Side-chain substitutions in a minibinder against a cupin domain protein

The target is a Cupin type-2 domain-containing protein.

Target sequence: MAIPHVTPGQAIDIRPSADDPDGARTVALFKSRDLEVMRLVLTAGKALPPHKVAHEITIQCISGALAVTTDAGRHQLQAGQLLYLDREAVHDVLALEDAMALVTVVLP

Starting binder sequence: HNHLDEEIYDELYEIALMMMNMLLDYQDMLEEIEEEIEESSSEEILRILRMYRRIVKEYYEENKKLYMEFMELIQKYSNQ

The two are predicted to dock like this:
Amino acid sequence: MAIPHVTPGQAIDIRPSADDPDGARTVALFKSRDLEVMRLVLTAGKALPPHKVAHEITIQCISGALAVTTDAGRHQLQAGQLLYLDREAVHDVLALEDAMALVTVVLP
Amino acid sequence: HNHLDEEIYDELYEIALMMMNMLLDYQDMLEEIEEEIEESSSEEILRILRMYRRIVKEYYEENKKLYMEFMELIQKYSNQ
Repeated sequence: MAIPHVTPGQAIDIRPSADDPDGARTVALFKSRDLEVMRLVLTAGKALPPHKVAHEITIQCISGALAVTTDAGRHQLQAGQLLYLDREAVHDVLALEDAMALVTVVLP
Repeated sequence: HNHLDEEIYDELYEIALMMMNMLLDYQDMLEEIEEEIEESSSEEILRILRMYRRIVKEYYEENKKLYMEFMELIQKYSNQ
């Protein structure tokens, strides 16, 4: 299923719906020419392996807690905290507890 | 870069998202299998569960390797 392209100025709800089978999954919320915004959902102990993205990203913890490991060290994010990563930063993600994050990726 | 490159890049990101969810699914399956192993007292069932765990771990590791290689490829493409 293709990533939705949101109409500029239209608000979207990032909260998972109880009736939405995709509500417990990591999904792209929208993609534009310059940005992709994803809702990242990981249950405690689950991880995404190290990778890098060509351009800048932010990772905002919405609920729970995450650890993000980069070359500079391990960064713990609690709900309400945001991590900025410069272009080509290698990072992984580990859920320290059931967690949801909003990830914004700058596109090439 | 041109319009075709943008369309290809969009598809690469969609594939990356699919692979990301698949890796998370395997990790969920492994956790469920571990819980079943902890709950079982039947040696016959434990042998089946341990084989199942081994199979799922092998699929997870191979797909993790592919994901990491794919993300590295996307990075090289994006820089050209």

All structures and outcomes here are computed predictions, and none has been tested by experiment.

Trial 1 changes the binder's glutamate 14 to aspartate, glutamine 27 to asparagine and glutamine 75 to asparagine. Predicted affinity falls sharply, so the starting design remains the current lead. In that design, Glu14 rests on target Ile3, Gln27 hydrogen-bonds to the backbone of target Ala47, and Gln75 bonds to target Glu88. Each substitution shortens a side chain by one carbon, perhaps costing reach, but the variant has no reliable pose to inspect.

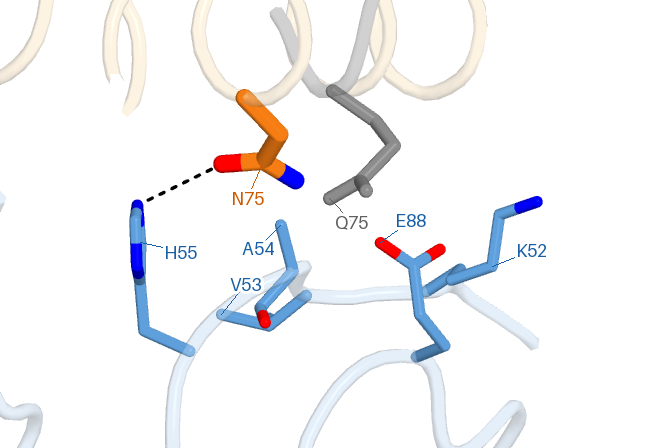
Glutamine 75 to asparagine near target Lys52, Ala54 and Glu88, with the old side chain gray, the new one orange and target residues blue. The close-ups each come from a single predicted structure, whose polar contacts are dashed; the description keeps to bonds found in a majority of the models.

Trial 2 takes lysine 64 to glutamate and methionine 68 to tryptophan, and predicted binding weakens relative to the current lead. Both original residues lie on the binder's second helix, against Pro49 in a target loop. A reversed charge or a bulky ring may fit poorly there, though the variant's placement is uncertain.

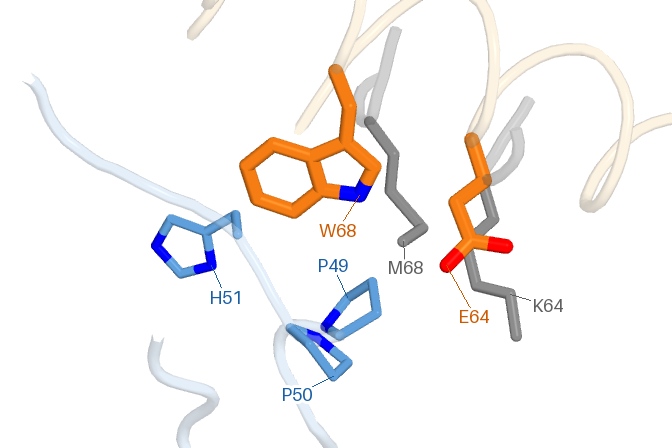
Methionine 68 to tryptophan and lysine 64 to glutamate, with target Pro49, Pro50 and His51.

In trial 3, leucine 17 to glutamine with methionine 71 to lysine probably lowers affinity a great deal, according to the model. Leu17, on the first helix, covers target Thr26, Val27 and Ala28, while Met71 meets target His51. No dependable pose emerges, but burying polar groups in place of these nonpolar ones would plausibly be costly.

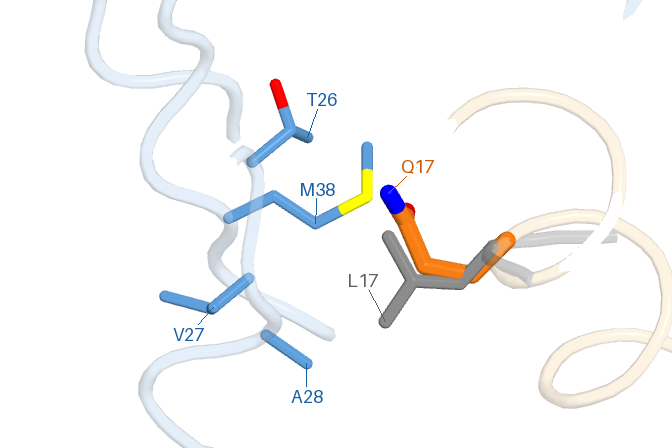
Leucine 17 to glutamine, laid onto the earlier design's pose, with target Thr26, Val27 and Ala28.

The trial 4 variant, asparagine 21 to glutamine with methionine 71 to glutamate, is predicted to bind worse. Asn21 hydrogen-bonds to the backbone of target Thr26. A longer amide might overshoot that partner, and position 71 again acquires a charge, but the pose is too uncertain to test either idea.

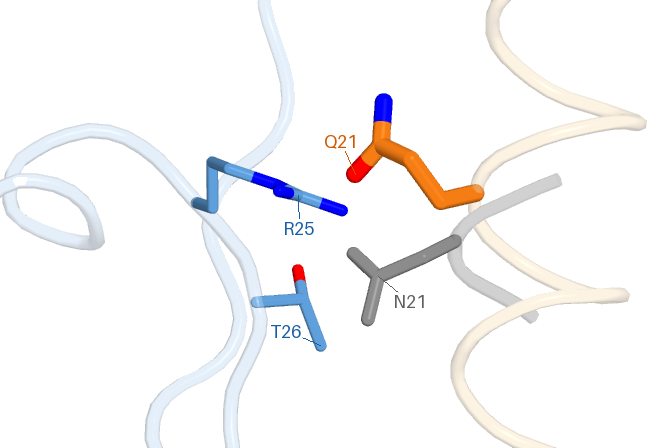
Asparagine 21 to glutamine, with target Arg25 and Thr26.

Trial 5 combines glutamate 6 to arginine, leucine 24 to phenylalanine, methionine 68 to glutamine and glutamine 75 to asparagine. The binder's modelled hold tightens, and this becomes the current lead. Phe24 keeps the leucine's contacts with target Leu42 and Leu48 and extends to Leu40, apparently covering this hydrophobic strand surface more fully. The others find target backbone: Arg6 bonds to Arg33 where glutamate had no steady partner, Gln68 bonds to Pro50, and Asn75 to Ala54 instead of Glu88. The credit cannot be divided, but Asn75 alone seems unlikely to explain trial 1.

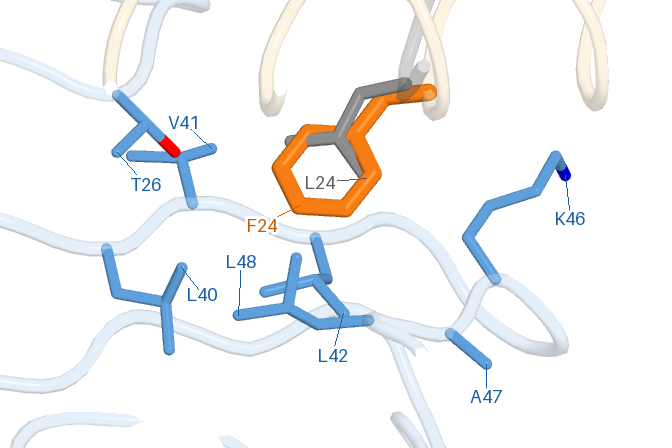
Leucine 24 to phenylalanine, with target Leu40, Leu42 and Leu48.

Trial 6 brings tyrosine 9 to isoleucine, glutamate 14 to aspartate, leucine 23 to alanine and aspartate 25 to asparagine. The binder is expected to bind less readily. Ile9 loses target Pro108, Ala23 loses target Pro49, and neutral Asn25 gives up the salt bridge to target Arg25. Asp14 trades a bond to the target's Ile3 backbone for a salt bridge to its Lys31, which apparently does not compensate.

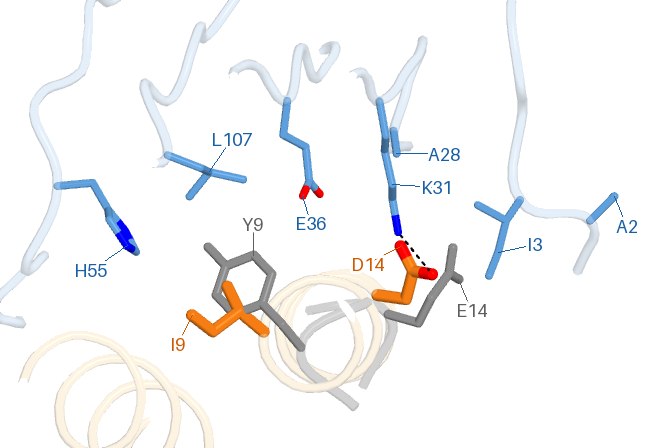
Glutamate 14 to aspartate and tyrosine 9 to isoleucine, with target Ile3, Lys31 and Leu107.

Under trial 7's glutamate 14 to serine, leucine 17 to tyrosine, asparagine 21 to isoleucine and asparagine 79 to histidine, computed affinity drops steeply. No trustworthy pose results. Isoleucine cannot make Asn21's side-chain bond to target Thr26, and tyrosine may crowd the site Leu17 fills beside target Val27, Ala28 and Met38.

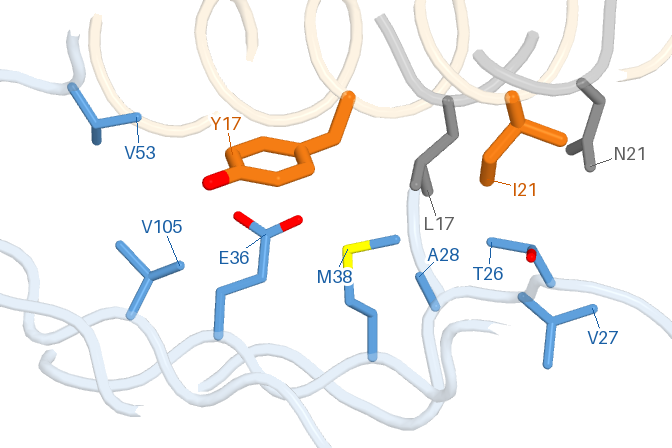
Leucine 17 to tyrosine and asparagine 21 to isoleucine, with target Thr26, Val27, Ala28 and Met38.

Trial 8 substitutes tyrosine 13 to isoleucine, leucine 17 to histidine, lysine 64 to histidine and serine 78 to arginine. Predicted binding is much weaker than the current lead's, and the pose is unresolved. Tyr13 only grazes the target, so suspicion falls more on the polar ring at 17, or on the changes beside target Pro49 and Pro108.

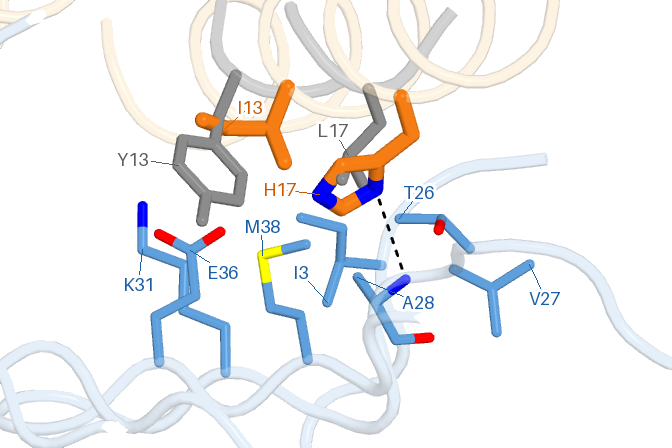
Leucine 17 to histidine and tyrosine 13 to isoleucine, with target Val27, Ala28, Glu36 and Met38.

In trial 9, aspartate 10 to proline, lysine 64 to tyrosine and asparagine 75 to histidine probably reduce modelled affinity severely. Proline removes the charge that pairs with target Lys31 and may distort the first helix, while histidine may not reproduce Asn75's bond to target Ala54. Without a credible pose, these remain conjectures.

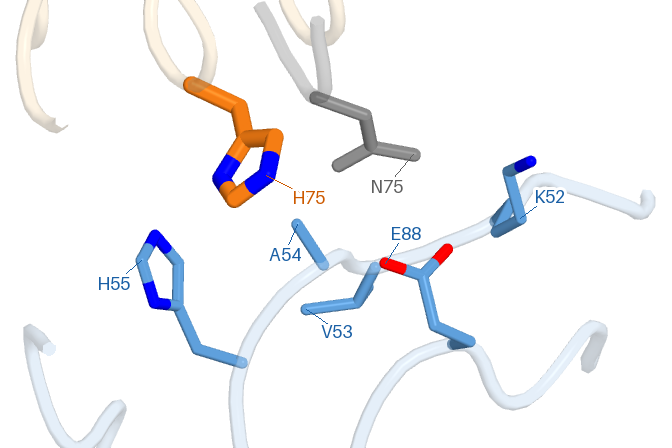
Asparagine 75 to histidine, with target Lys52, Val53 and Ala54.

The trial 10 variant, leucine 23 to glycine with glutamine 27 to phenylalanine, is predicted to bind about as well, and the current lead stands. Gly23 leaves target Pro49, and Phe27 replaces the bond to target Ala47 with packing against target Gly45 and Lys46. Either the lost contacts matter little or new ones offset them.

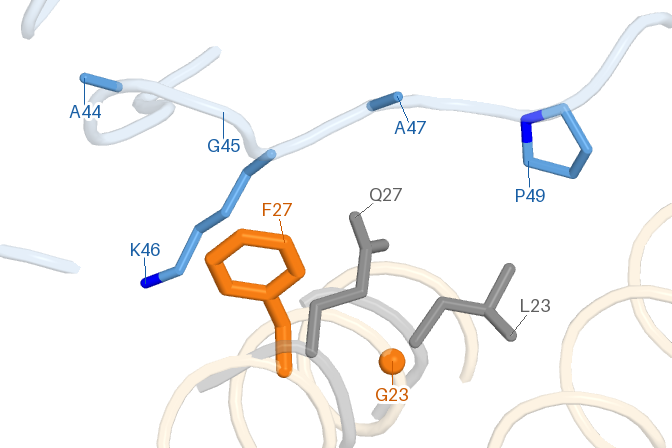
Glutamine 27 to phenylalanine and leucine 23 to glycine, with target Gly45, Lys46, Ala47 and Pro49.

With trial 11's phenylalanine 24 to leucine, lysine 64 to arginine, methionine 71 to leucine and asparagine 79 to histidine, the predicted hold loosens. Arg64 and Leu71 keep their partners, but Leu24 no longer reaches target Leu40, and His79 retains target Glu88 while losing Arg87. This is consistent with a benefit from the ring at 24, without isolating it.

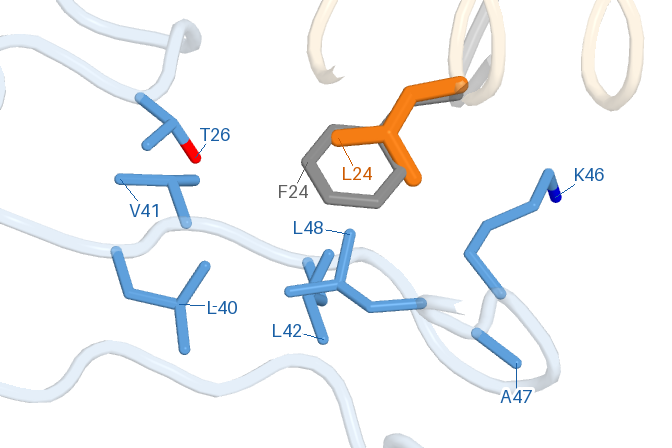
Phenylalanine 24 to leucine, with target Leu40, Leu42 and Leu48.

Given tyrosine 13 to methionine and tyrosine 67 to tryptophan in trial 12, the binder is expected to bind more readily, and it becomes the current lead. Met13 only brushes target Glu36, and Trp67 meets the same target Leu48, Pro49 and His51 as the tyrosine did. Binder Arg6 gains target Leu107, while Leu17 and Met20 lose target Met38. These contacts do not clearly explain the gain.

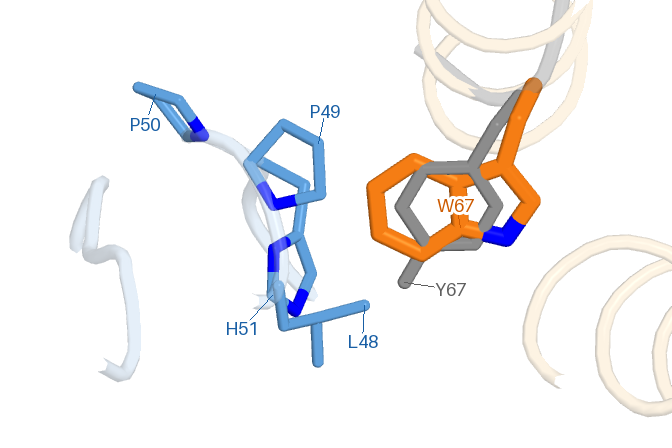
Tyrosine 67 to tryptophan, with target Leu48, Pro49 and His51.

Trial 13 changes histidine 1 to glutamate, leucine 17 to phenylalanine, asparagine 21 to arginine and aspartate 25 to lysine. Predicted affinity goes down. Arg21 loses the bond to target Thr26 and brings positive charge close to target Arg25, whose salt bridge disappears with Asp25. Electrostatic mismatch is a likely contributor. Phe17 exchanges target Ala28 for Met38, and position 1 stays out of contact.

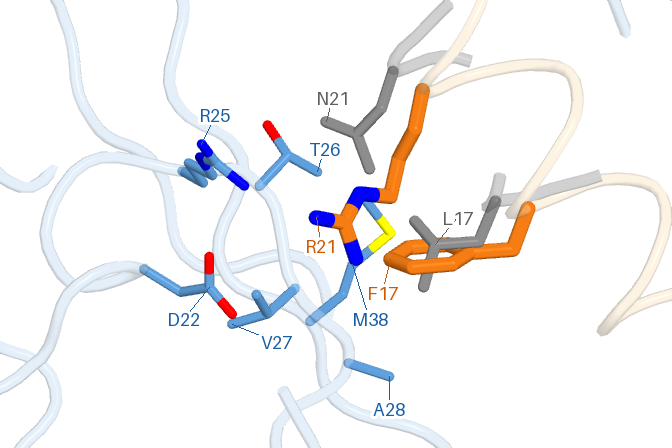
Leucine 17 to phenylalanine and asparagine 21 to arginine, with target Arg25, Thr26, Val27 and Met38.

Trial 14 takes glutamate 14 to isoleucine, lysine 64 to aspartate, tryptophan 67 to threonine and asparagine 75 to histidine. Computed binding is greatly weakened relative to the current lead, with no reliable pose. Threonine is probably too small to span target Leu48, Pro49 and His51, and the bonds to the target backbone at Ile3 and Ala54 are also at risk.

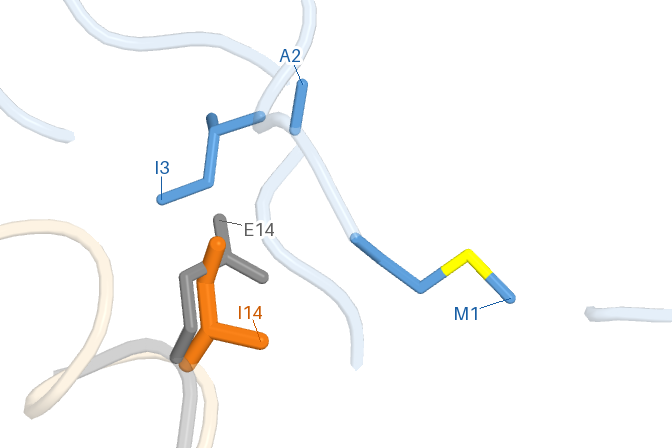
Glutamate 14 to isoleucine, laid onto the earlier design's pose, with target Met1, Ala2 and Ile3.

In trial 15, arginine 6 to leucine with glutamate 14 to proline probably leaves predicted affinity unaltered, and the current lead is kept. Leu6 gives up the backbone bonds to target Ser32 and Arg33, while Pro14 loses target Ile3 and rests on Met1 and Ala2. Binder Tyr9 finds target Lys31 and Glu36, so this end of the helix seems able to exchange partners.

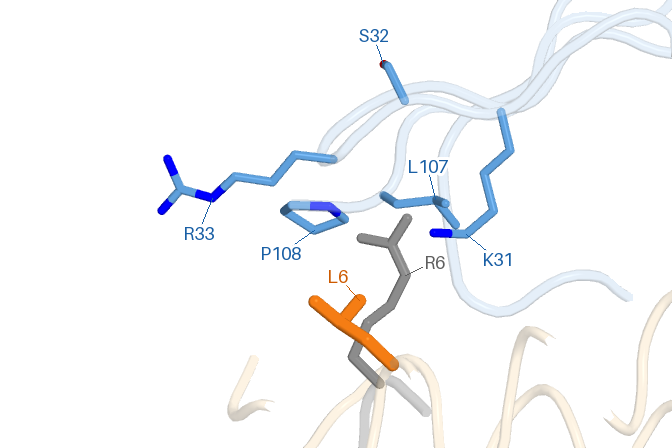
Arginine 6 to leucine, with target Ser32, Arg33 and Leu107.

The trial 16 variant, aspartate 10 to serine with asparagine 21 to aspartate, is predicted to bind far worse. Ser10 keeps a hydrogen bond to target Lys31 but no salt bridge. Asp21 loses target Thr26 and scarcely meets Arg25, despite their opposite charges. Unlike asparagine's amide, a carboxylate cannot donate a hydrogen bond, which may be what this site requires.

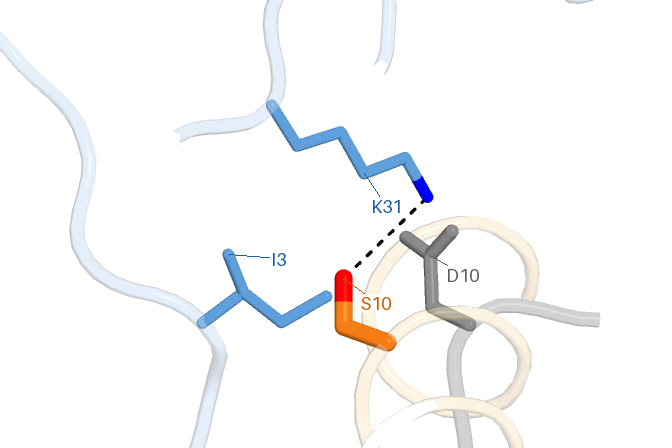
Aspartate 10 to serine, with target Ile3 and Lys31.

With trial 17's glutamate 31 to glutamine, tryptophan 67 to phenylalanine and asparagine 79 to lysine, the modelled hold tightens, giving a new current lead. Lys79 upgrades a hydrogen bond with target Glu88 to a salt bridge, a plausible source of gain despite the like charge of nearby target Lys52. Gln31 holds target Lys46 by a hydrogen bond in place of a salt bridge, and Phe67 keeps target Pro49 and His51 but loses Leu48.

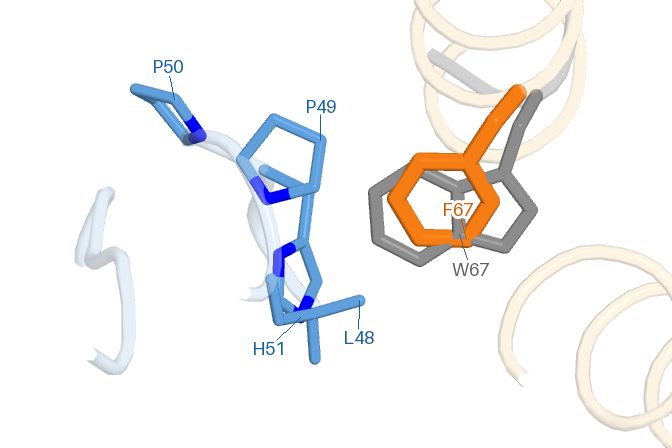
Tryptophan 67 to phenylalanine, with target Leu48, Pro49 and His51.

Trial 18 combines leucine 17 to isoleucine, aspartate 28 to glycine, glutamate 35 to arginine and serine 78 to alanine. The binder is expected to bind more readily and becomes the current lead. Ile17, still aliphatic, shifts from target Met38 to Thr26, while binder Met20 picks up Met38. Ala78 settles against target His55, and binder Gln31 bonds to the backbone of target Ala44. Closer fit may outweigh Asp28's lost salt bridge to target Lys46. Arg35 makes no steady contact.

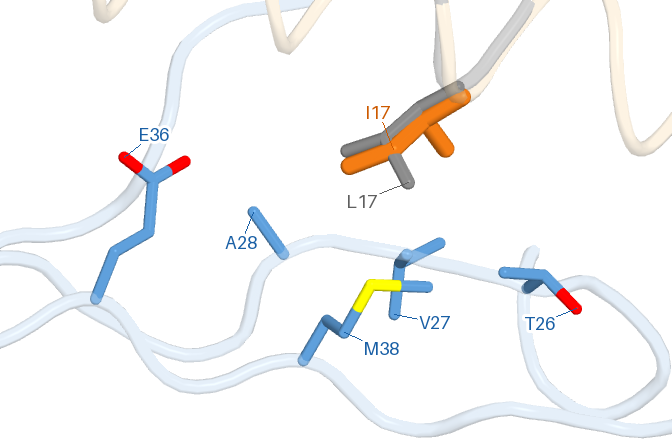
Leucine 17 to isoleucine, with target Thr26, Val27, Ala28 and Met38.

Under trial 19's methionine 18 to aspartate, isoleucine 45 to proline and phenylalanine 67 to tryptophan, predicted affinity holds steady, and the substitutions are not kept. Binder positions 18 and 45 have no steady target contact before or after. Trp67 covers the same target Leu48, Pro49 and His51 as Phe67 does in the current lead, suggesting that either ring serves.

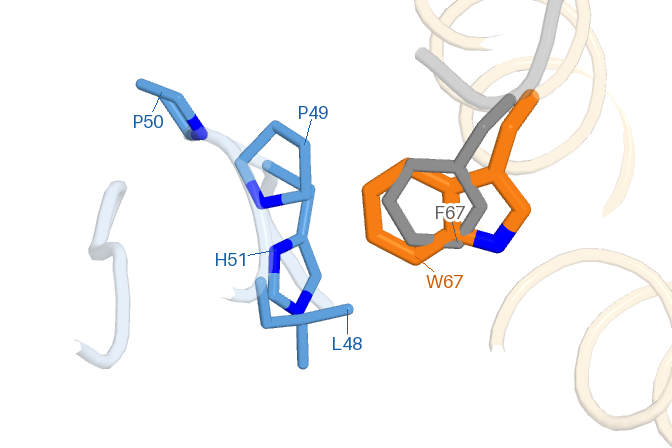
Phenylalanine 67 to tryptophan, with target Leu48, Pro49 and His51.

The best design is that of trial 18, which builds on trials 5, 12 and 17. It has a confidently modelled interface and is predicted to bind far better than the start.

Final binder sequence: HNHLDREIYDELMEIAIMMMNMLFDYQGMLQEIEREIEESSSEEILRILRMYRRIVKEYYEENKKLFQEFMELINKYAKQ

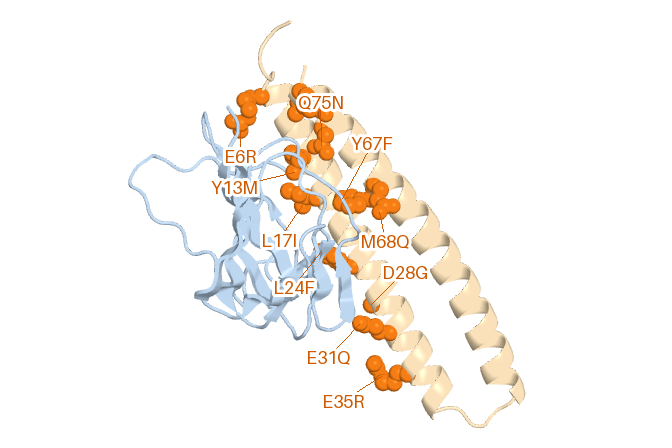
The final complex, with the target pale blue, the binder pale orange and side chains that differ from the start as orange spheres.

The predictions favor a nonpolar core, although every trial changes several residues, so each preference is an inference. On the binder's first helix, that means isoleucine or leucine at 17 against target Val27 and Ala28, Met20 against target Met38 and Leu48, and Phe24 across target Leu40, Leu42 and Leu48. On the second, it means an aromatic ring at 67 and Met71 along the target's Pro49 to His51 loop, with Lys64 retained beside Pro49.

Around this core, they favor amides that bond to target backbone: Asn21 to Thr26, Gln68 to Pro50 and Asn75 to Ala54. Complementary charge suits the rim, with binder Asp10 near target Lys31, Asp25 near target Arg25 and Lys79 near target Glu88. Binder positions 6, 14, 23 and 27 appear more forgiving. The changes to avoid, each seen only in variants predicted to bind worse, are polar or aromatic residues at 17, any replacement of Asn21, charge at 71, histidine at 75 and positive charge facing target Arg25.